The binder covered a mostly helical face of the target, a STAS/SEC14 domain-containing protein from Plesiocystis pacifica. Nonpolar side chains lay among charged ones on this surface, which was bordered by loops and a strand near the N-terminus.

Target sequence: MKHSMQWHDDLLVVAVEGLVKPEEARSLGLQMIEMLSDVRPRLVLLDYTRMTVALSLETRRATREVAEGLTWDRAAIYGITNINRMVLRVLVTLLGMANNTQFFATEAEARAWLQAHHA

The starting design was a nanobody (VHH) with this sequence: EVQLVESGGGLVQAGGSLRLSCAASGFTRTNPHTTWYRQAPGKEREWVAAIANNGLLLYADSVKGRFTISRDNSKNTVYLQMNSLKPEDTAVYYCNVLNKSRSRYLNEYWGQGTQVTVSS

Folding the sequences together gives this model.
Amino acid sequence: MKHSMQWHDDLLVVAVEGLVKPEEARSLGLQMIEMLSDVRPRLVLLDYTRMTVALSLETRRATREVAEGLTWDRAAIYGITNINRMVLRVLVTLLGMANNTQFFATEAEARAWLQAHHA
Amino acid sequence: EVQLVESGGGLVQAGGSLRLSCAASGFTRTNPHTTWYRQAPGKEREWVAAIANNGLLLYADSVKGRFTISRDNSKNTVYLQMNSLKPEDTAVYYCNVLNKSRSRYLNEYWGQGTQVTVSS
């Protein structure tokens, strides 16, 4: 299992590893849609510390496509490279999710932000 | 007991059409996330198309414009309409369901597969 997704209490934790293929981006997004169904609040922690390869154009397109079906109250992303952060920030902005998606250097900062908003 | 049964496969000439069905029993109180995969001999299983529990539709680039996924909730059945078939579409087609468990992790269910053979 290259990528993982599991609940820690009320927080959906997603860890991404290595290269992300377009079909993996679609699958992860669809799994998130299923996991977040009937859940309130929808709080997501994205662990990108092990995402070692720049997102291809095909994977960026696939991510945008599946993300159009995603909704969350808050999502925090940490451990991402500068290049991938710039790509994802543009995508988040184009999808209108900039107000509820934020990037952090560390897991501790990301978790604190998620807890503070809905505590 | 959860069961997924695929049907609708067969032999067809290139340019032809087939409609695959994935009939679900034993689990669907909601519209579960359903994905079609295919596997040709000696190759890895390939993601083809999906319909999410919220109705989002996604397609692999290789099938966009030719394949259409849909769902009939009254029959608990997901369809894959395959048009303009090519020899490279030849494979065993599997439906896959992901469903969130009581423990809030994903359960994965597979059908037995249905053979699609496209001759030139």

Residues are numbered sequentially along each chain, without an antibody numbering scheme. All structures and binding changes were computed, and none was measured in the laboratory.

At the start, the binder's CDR1 met target Leu30, while CDR2 extended from Glu34 to the stretch between Glu65 and Gly69. CDR3 lay across Gln31, Glu34 and Met35 and reached Trp7, and framework residues met Glu23, Arg26 and Glu65. Each round mutated the reference, meaning the best design up to that point, and was compared with it.

## Round 1: P32L and Y105Q

With P32L in CDR1 and Y105Q in CDR3, the binder was predicted to hold the target more firmly. Neither position made a steady target contact before or after, and binder Trp47 lost its packing against target Glu23, so the contacts did not explain the gain. Replacing a proline may have changed the loop's preferred shape, but neither mutation was tested alone. Both were carried into the new reference.

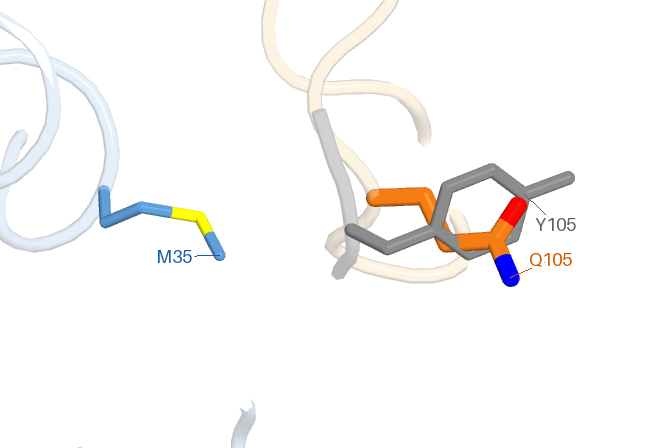
Y105Q near target Met35, with the old side chain in gray, the new one in orange and the target in blue. Each close-up shows one of several predicted models, with close polar atoms joined by dashes; the description keeps to bonds found in a majority of the models.

## Round 2: L98G

For the L98G variant, the modelled interface bound no differently. Leu98 in CDR3 had only grazed target Gln31 and Glu34, and glycine kept a faint contact with Glu34. Binder Trp47 and Ala52 gained contacts with target Glu23 and Ile33, respectively. Since the whole side chain could be removed, it probably contributed little. The reference was unchanged.

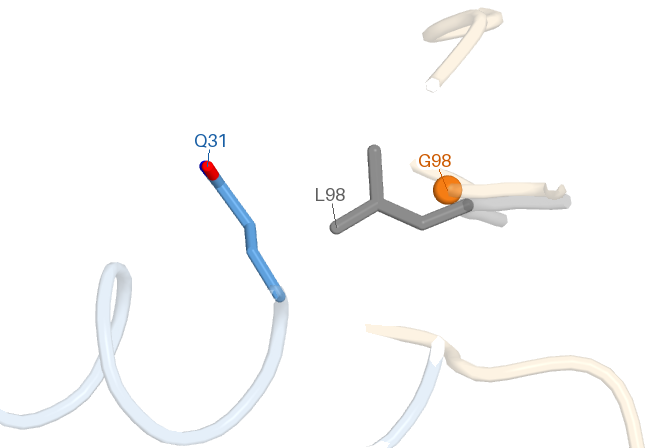
L98G beside target Gln31.

## Round 3: Y59G and L98E

With Y59G in CDR2 and L98E in CDR3, predicted engagement with the target remained steady. Position 59 only brushed target Arg26 as either residue. Glu98 lay against target Gln31 and formed a hydrogen bond with it, which the leucine side chain could not do. That bond may have done little more than replace bonds to water. Neither mutation was kept.

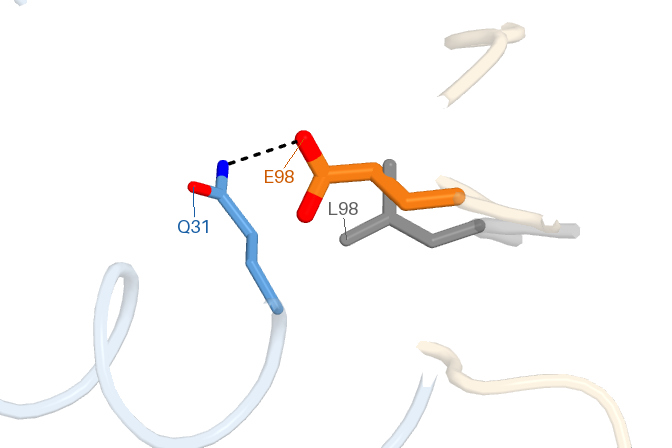
L98E beside target Gln31.

## Round 4: L56F and L58F

With L56F and L58F, both in CDR2, the binder was predicted to hold the target less firmly. Leu56 had rested on target Val66 and Gly69, whereas Phe56 lay against Glu68 and Gly69. Phe58 retained Leu30 and Val66 but lost the leucine's contacts with Arg26 and Glu65. Binder Asp61 also came close to the like-charged target Glu65. The rigid rings may have fitted less well between the helices, although their effects could not be separated. The pair was discarded.

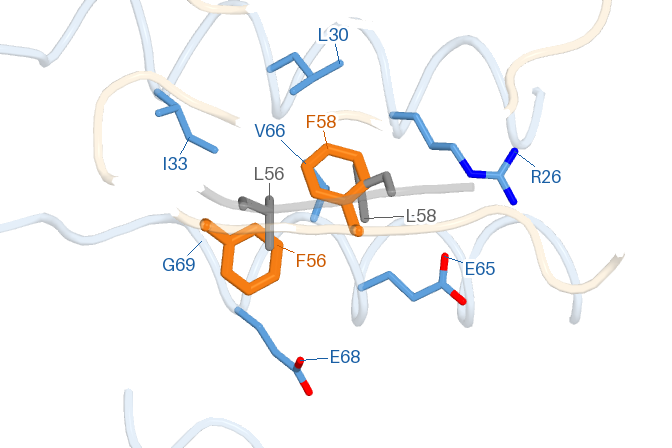
L56F and L58F among target Arg26, Leu30, Glu65, Val66, Glu68 and Gly69.

## Round 5: L58P and K100Y

For the variant with L58P in CDR2 and K100Y in CDR3, the interface was predicted to bind far worse. The complex could not be modelled with confidence, so the new contacts were unknown. Leu58 had spanned target Arg26, Leu30, Glu65 and Val66. Lys100 had lain against Glu34 and Met35, hydrogen bonding to Glu34 through its own backbone and to the backbone of Met35 and Ser37. Proline could have distorted CDR2, and tyrosine lacks lysine's flexible, charged tip, so either might have been responsible. The reference stood.

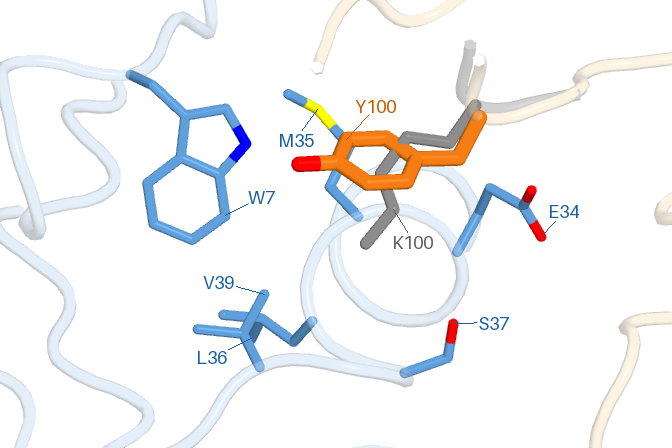
K100Y near target Trp7, Glu34, Met35, Leu36, Ser37 and Val39.

## Round 6: H33T

The H33T variant's predicted engagement with the target intensified. His33 in CDR1 had rested on target Leu30, and threonine kept that contact while adding a hydrogen bond to Glu34. Binder Trp47, Ala50 and Ala52 gained packing against target Glu23, Leu30 and Ile33, respectively, although Lys100 lost its packing against Glu34. A smaller side chain may have let the binder settle closer to the helix. H33T joined P32L and Y105Q in the reference.

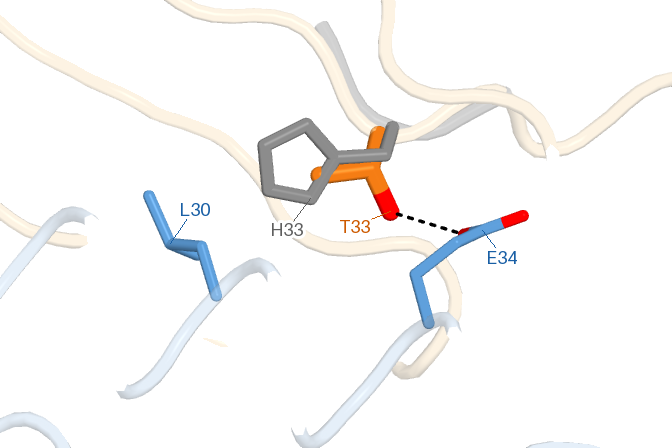
H33T beside target Leu30 and Glu34.

## Round 7: L56T and R104V

With L56T in CDR2 and R104V in CDR3, the binder was expected to hold the target less firmly. The shorter Thr56 kept target Gly69 but no longer reached Val66. Arg104 had lain against target Trp7 and hydrogen bonded to the backbone of Asp9, whereas valine only skimmed Trp7. Contact thus thinned at both positions, and the loss could not be assigned to either. Both mutations were dropped.

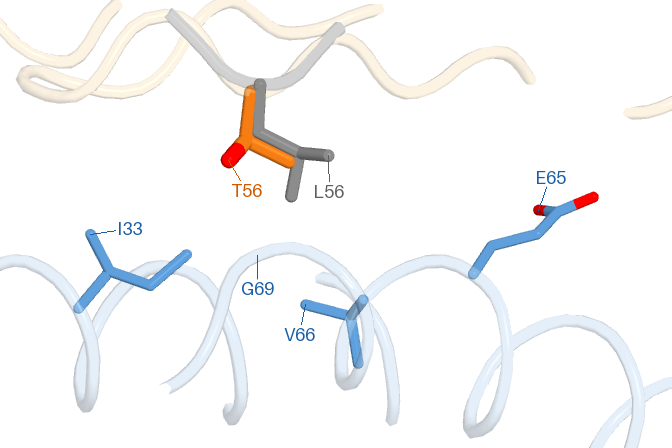
L56T near target Ile33, Glu65, Val66 and Gly69.

## Round 8: A50F and L56Y

For the variant with A50F and L56Y, both in CDR2, the modelled interface bound no differently. Phe50 met target Leu30, as alanine had. Tyr56 gave up Val66, lay against Glu68 and Gly69, and hydrogen bonded to the backbone of Glu65. Binder Leu58 lost its contacts with Leu30 and Val66, while Asn53 gained a hydrogen bond to target Ser37. Gains and losses may have balanced, and the reference was retained.

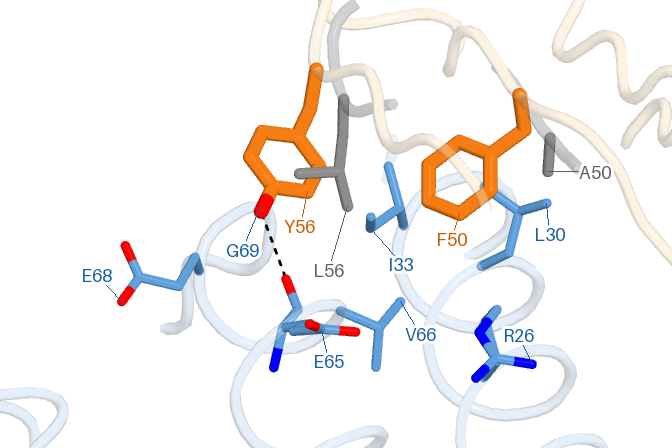
A50F and L56Y near target Leu30, Glu65, Val66, Glu68 and Gly69.

## Round 9: L56I and L98I

With L56I in CDR2 and L98I in CDR3, computed engagement remained steady. Ile56 exchanged target Val66 for Glu68 and kept Gly69. Leu98 touched target Leu30 and Gln31 in the current reference, and isoleucine did the same. Both mutations preserved size and nonpolar character, and the result suggested that position 56 did not need to reach Val66. Neither was adopted.

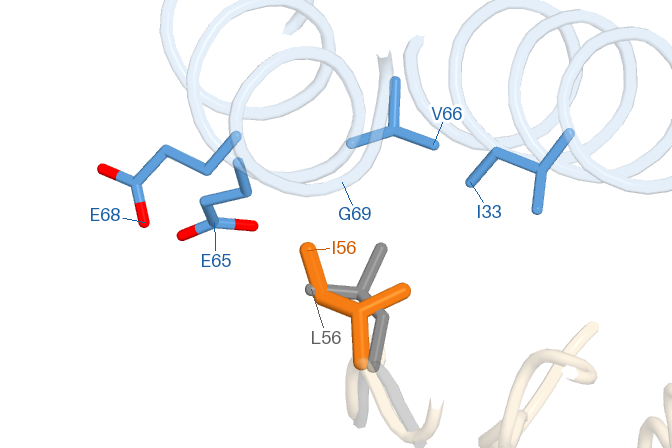
L56I near target Glu65, Val66, Glu68 and Gly69.

## Round 10: T35F

With T35F in CDR1, the binder was predicted to hold the target less firmly. Thr35 had made only marginal contact with target Leu30, and phenylalanine pressed directly against it. However, binder Thr33 and Ala50 both lost Leu30, and Trp47 lost target Glu23. The ring probably acted as a wedge, making its own contact at the expense of its neighbours. Thr35 was retained.

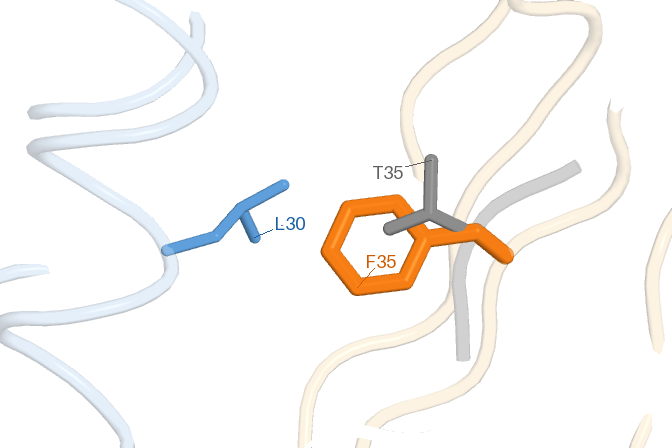
T35F beside target Leu30.

## Round 11: L58E

For the L58E variant, the interface was predicted to bind worse. Glutamate at this CDR2 position formed a salt bridge with target Arg26 and a hydrogen bond to the backbone of Val66, and it still lay against Glu65 and Val66. It lost the leucine's contact with Leu30, however, and brought a negative charge close to Glu65. The new polar bonds apparently did not repay the repulsion and the lost nonpolar packing. Leu58 stayed in the reference.

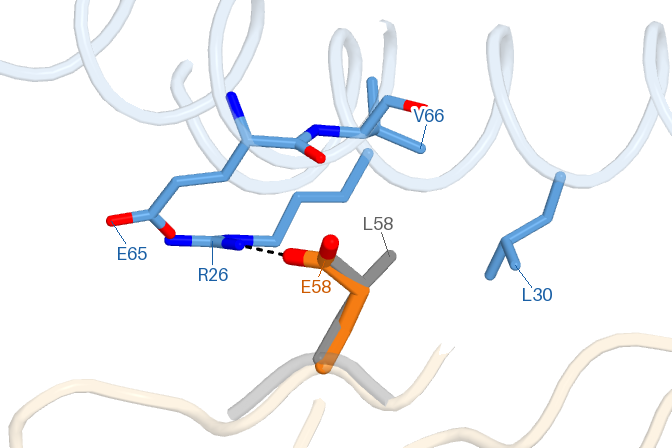
L58E among target Arg26, Leu30, Glu65 and Val66.

## Round 12: R29F

The R29F variant's predicted engagement with the target held steady. Arg29 in CDR1 had formed a salt bridge with target Glu34, whereas phenylalanine made no lasting contact. The bridge was evidently dispensable, perhaps because Glu34 had other binder partners, including Thr33 and Asn53. The mutation was not carried forward.

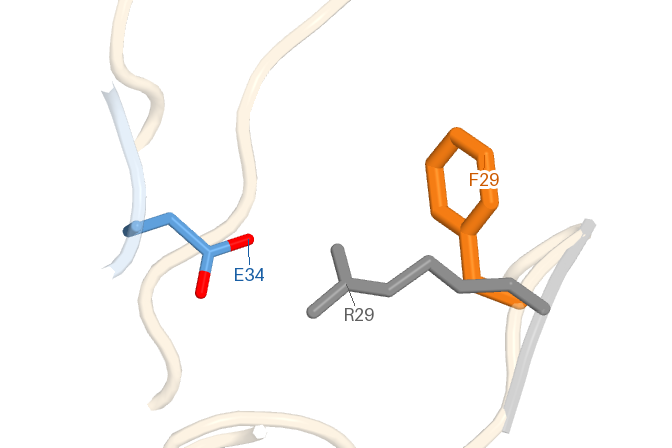
R29F near target Glu34.

## Round 13: T33S

With T33S in CDR1, the binder was expected to hold the target just as firmly. Threonine had rested on target Leu30 and hydrogen bonded to Glu34, but serine only grazed both. Binder Lys100 regained its packing against Glu34. The earlier gain from H33T may therefore have owed more to removing the bulky histidine than to adding a hydrogen bond. Thr33 remained in the reference.

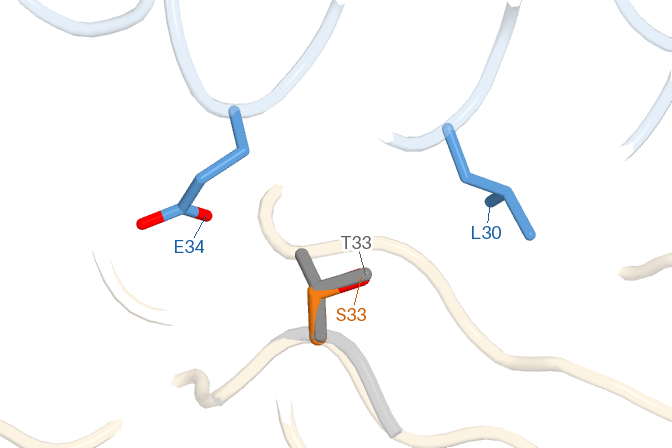
T33S beside target Leu30 and Glu34.

## Round 14: A52V and L58Y

For the variant with A52V and L58Y, both in CDR2, the modelled interface bound far worse. Val52 kept alanine's contact with target Ile33. Tyr58 retained Leu30, Glu65 and Val66 and hydrogen bonded to the Val66 backbone, but lost Arg26. Binder Thr33 and Ala50 lost Leu30, Leu56 lost Val66, and Asp61 approached the like-charged target Glu65. Added bulk at either position may have displaced the surrounding residues. The reference stood.

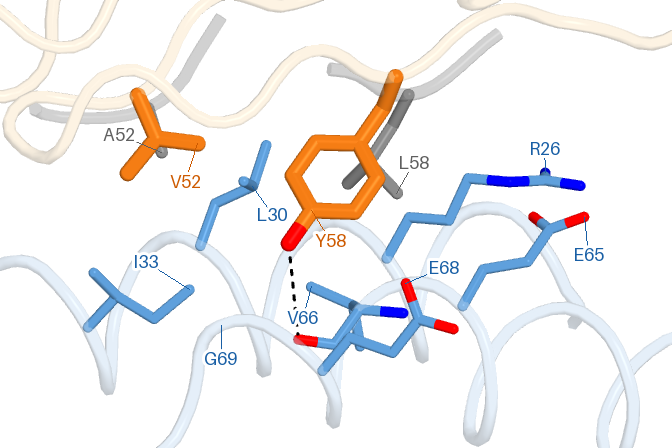
A52V and L58Y near target Arg26, Leu30, Ile33, Glu65 and Val66.

## Round 15: L58F and R104S

With L58F in CDR2 and R104S in CDR3, predicted engagement fell sharply. Phe58 kept target Leu30, Glu65 and Val66 but again lost Arg26, and binder Leu56 lost Val66. Ser104 still lay against target Trp7 and hydrogen bonded to it through its own backbone, but lacked arginine's bond to Asp9. The result fitted a poor tolerance for rings at position 58, although the shorter residue at 104 may have contributed. Neither mutation was kept.

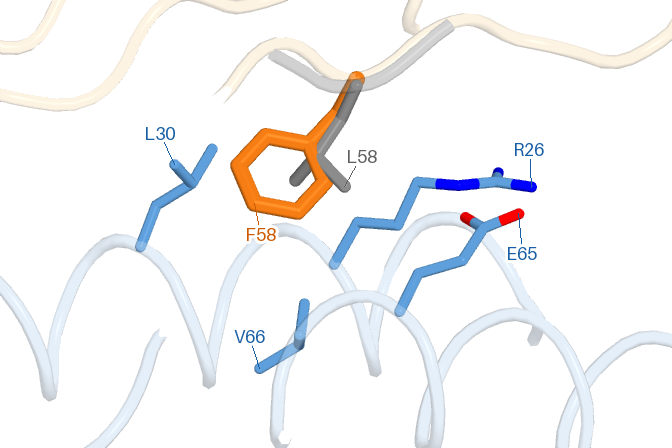
L58F among target Arg26, Leu30, Glu65 and Val66.

## Round 16: R29H

With R29H in CDR1, the binder was predicted to hold the target just as firmly. Histidine, shorter than arginine and mostly uncharged, gave up the salt bridge to target Glu34 and formed no stable contact in its place. As with R29F, the bridge appeared to add little. The reference was unchanged.

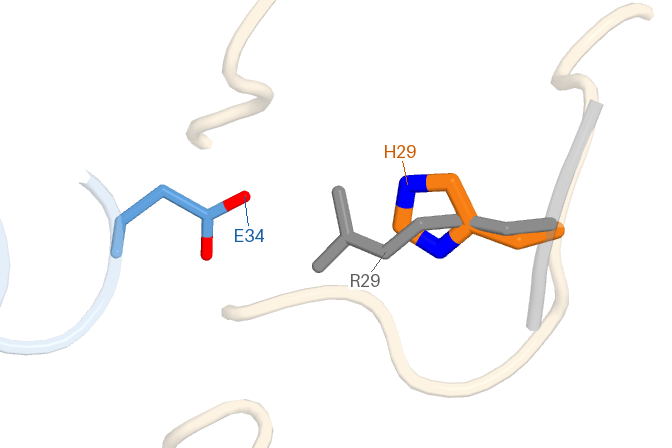
R29H near target Glu34.

## Round 17: N99Q and S101T

For the variant with N99Q and S101T, both in CDR3, the computed interface bound no differently. Position 99 only brushed target Glu34 before and after, and position 101 made no steady contact as either residue. Each mutation added a carbon while preserving the polar group, probably too little change to matter at such peripheral sites. Neither was adopted.

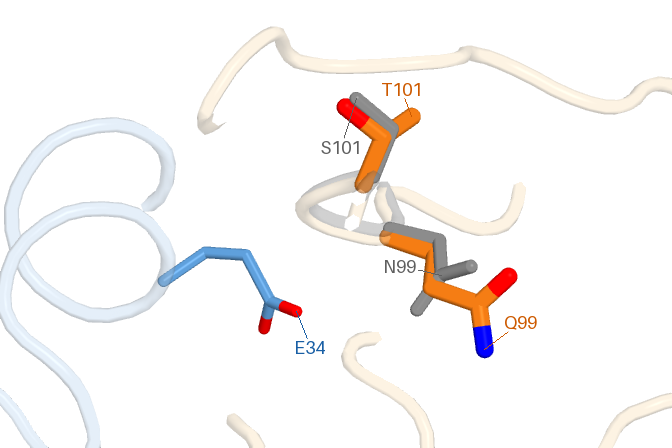
N99Q and S101T near target Glu34.

## Round 18: L98F and R104Q

With L98F and R104Q, both in CDR3, predicted engagement remained steady. Phe98 kept target Gln31 but lost Leu30. Gln104 lacked arginine's hydrogen bond to target Asp9 and only skimmed Trp7, Met35 and Val39, while binder Lys100 regained packing against Glu34. Arginine's contacts were thus not essential in this pairing, which cautioned against attributing the losses in rounds 7 and 15 to them alone. The reference was retained.

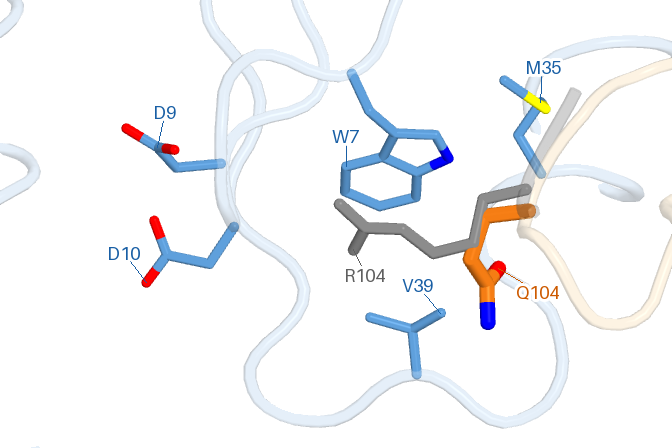
R104Q near target Trp7, Asp9, Asp10, Met35 and Val39.

## Round 19: L98R and N99Y

With L98R and N99Y, both in CDR3, the binder was expected to hold the target just as firmly. Arg98 lay against target Gln31 but no longer met Leu30, and Tyr99 grazed Glu34 as asparagine had. Binder Lys100 again packed against Glu34. Both positions probably had room to direct larger side chains away from the interface. Neither mutation was kept.

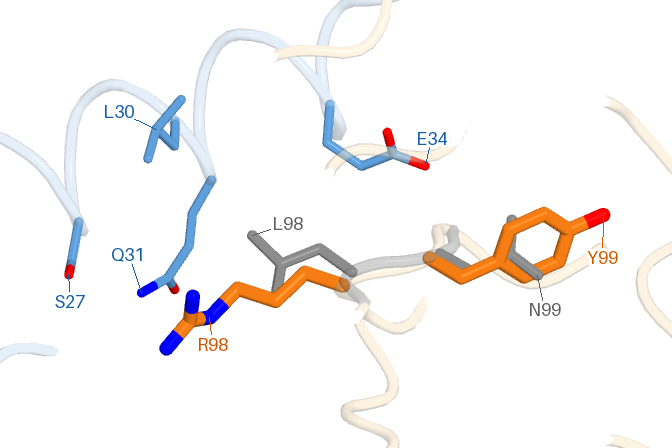
L98R and N99Y near target Ser27, Leu30, Gln31 and Glu34.

## The resulting design

The best design overall was the reference from round 6, which carried P32L, H33T and Y105Q. It was predicted to bind far better than the starting design, and its interface was modelled with confidence.

Final sequence: EVQLVESGGGLVQAGGSLRLSCAASGFTRTNLTTTWYRQAPGKEREWVAAIANNGLLLYADSVKGRFTISRDNSKNTVYLQMNSLKPEDTAVYYCNVLNKSRSRQLNEYWGQGTQVTVSS

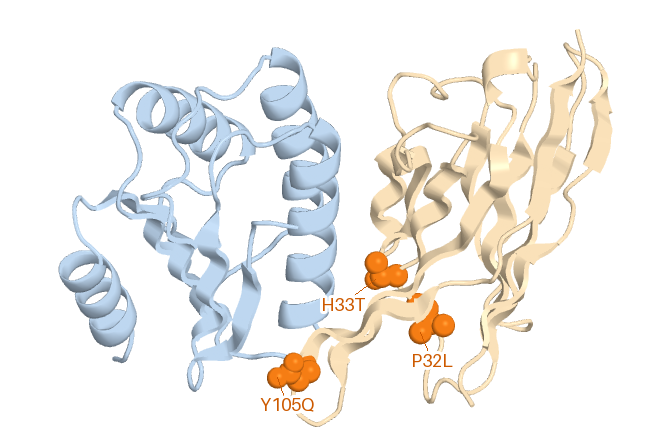
The final complex, with the target in pale blue, the binder in pale orange and the side chains that differ from the start as orange spheres.

## What the predictions favored

The predictions favored a close fit around target Leu30, with a small residue, threonine or serine, at binder position 33 and threonine rather than phenylalanine at 35. At position 58 they favored leucine, whose nonpolar side chain spanned target Arg26, Leu30, Glu65 and Val66. Every variant with a ring or a negative charge there fared worse, although only glutamate was tested alone. Leu32 and Gln105 were favored as a pair, for reasons the contacts did not reveal.

Binder Lys100, which bonded to the target backbone at Met35 and Ser37, appeared worth preserving, though its only replacement came together with L58P. In paired mutations, variants with isoleucine or tyrosine at 56, or with glutamine at 104, matched the reference, whereas those with shorter residues at these positions fell below it. Binder Trp47, Asn53, Asn54, Asp61, Lys64 and Leu106 also contacted the target but were never varied.

Positions 29, 98 and 99 accepted varied chemistry without predicted gain. Overall, the models favored compact side chains against the target's helices and disfavored bulk that displaced neighbouring contacts or an acidic group beside Glu65. An added hydrogen bond or salt bridge did not by itself ensure better predicted binding.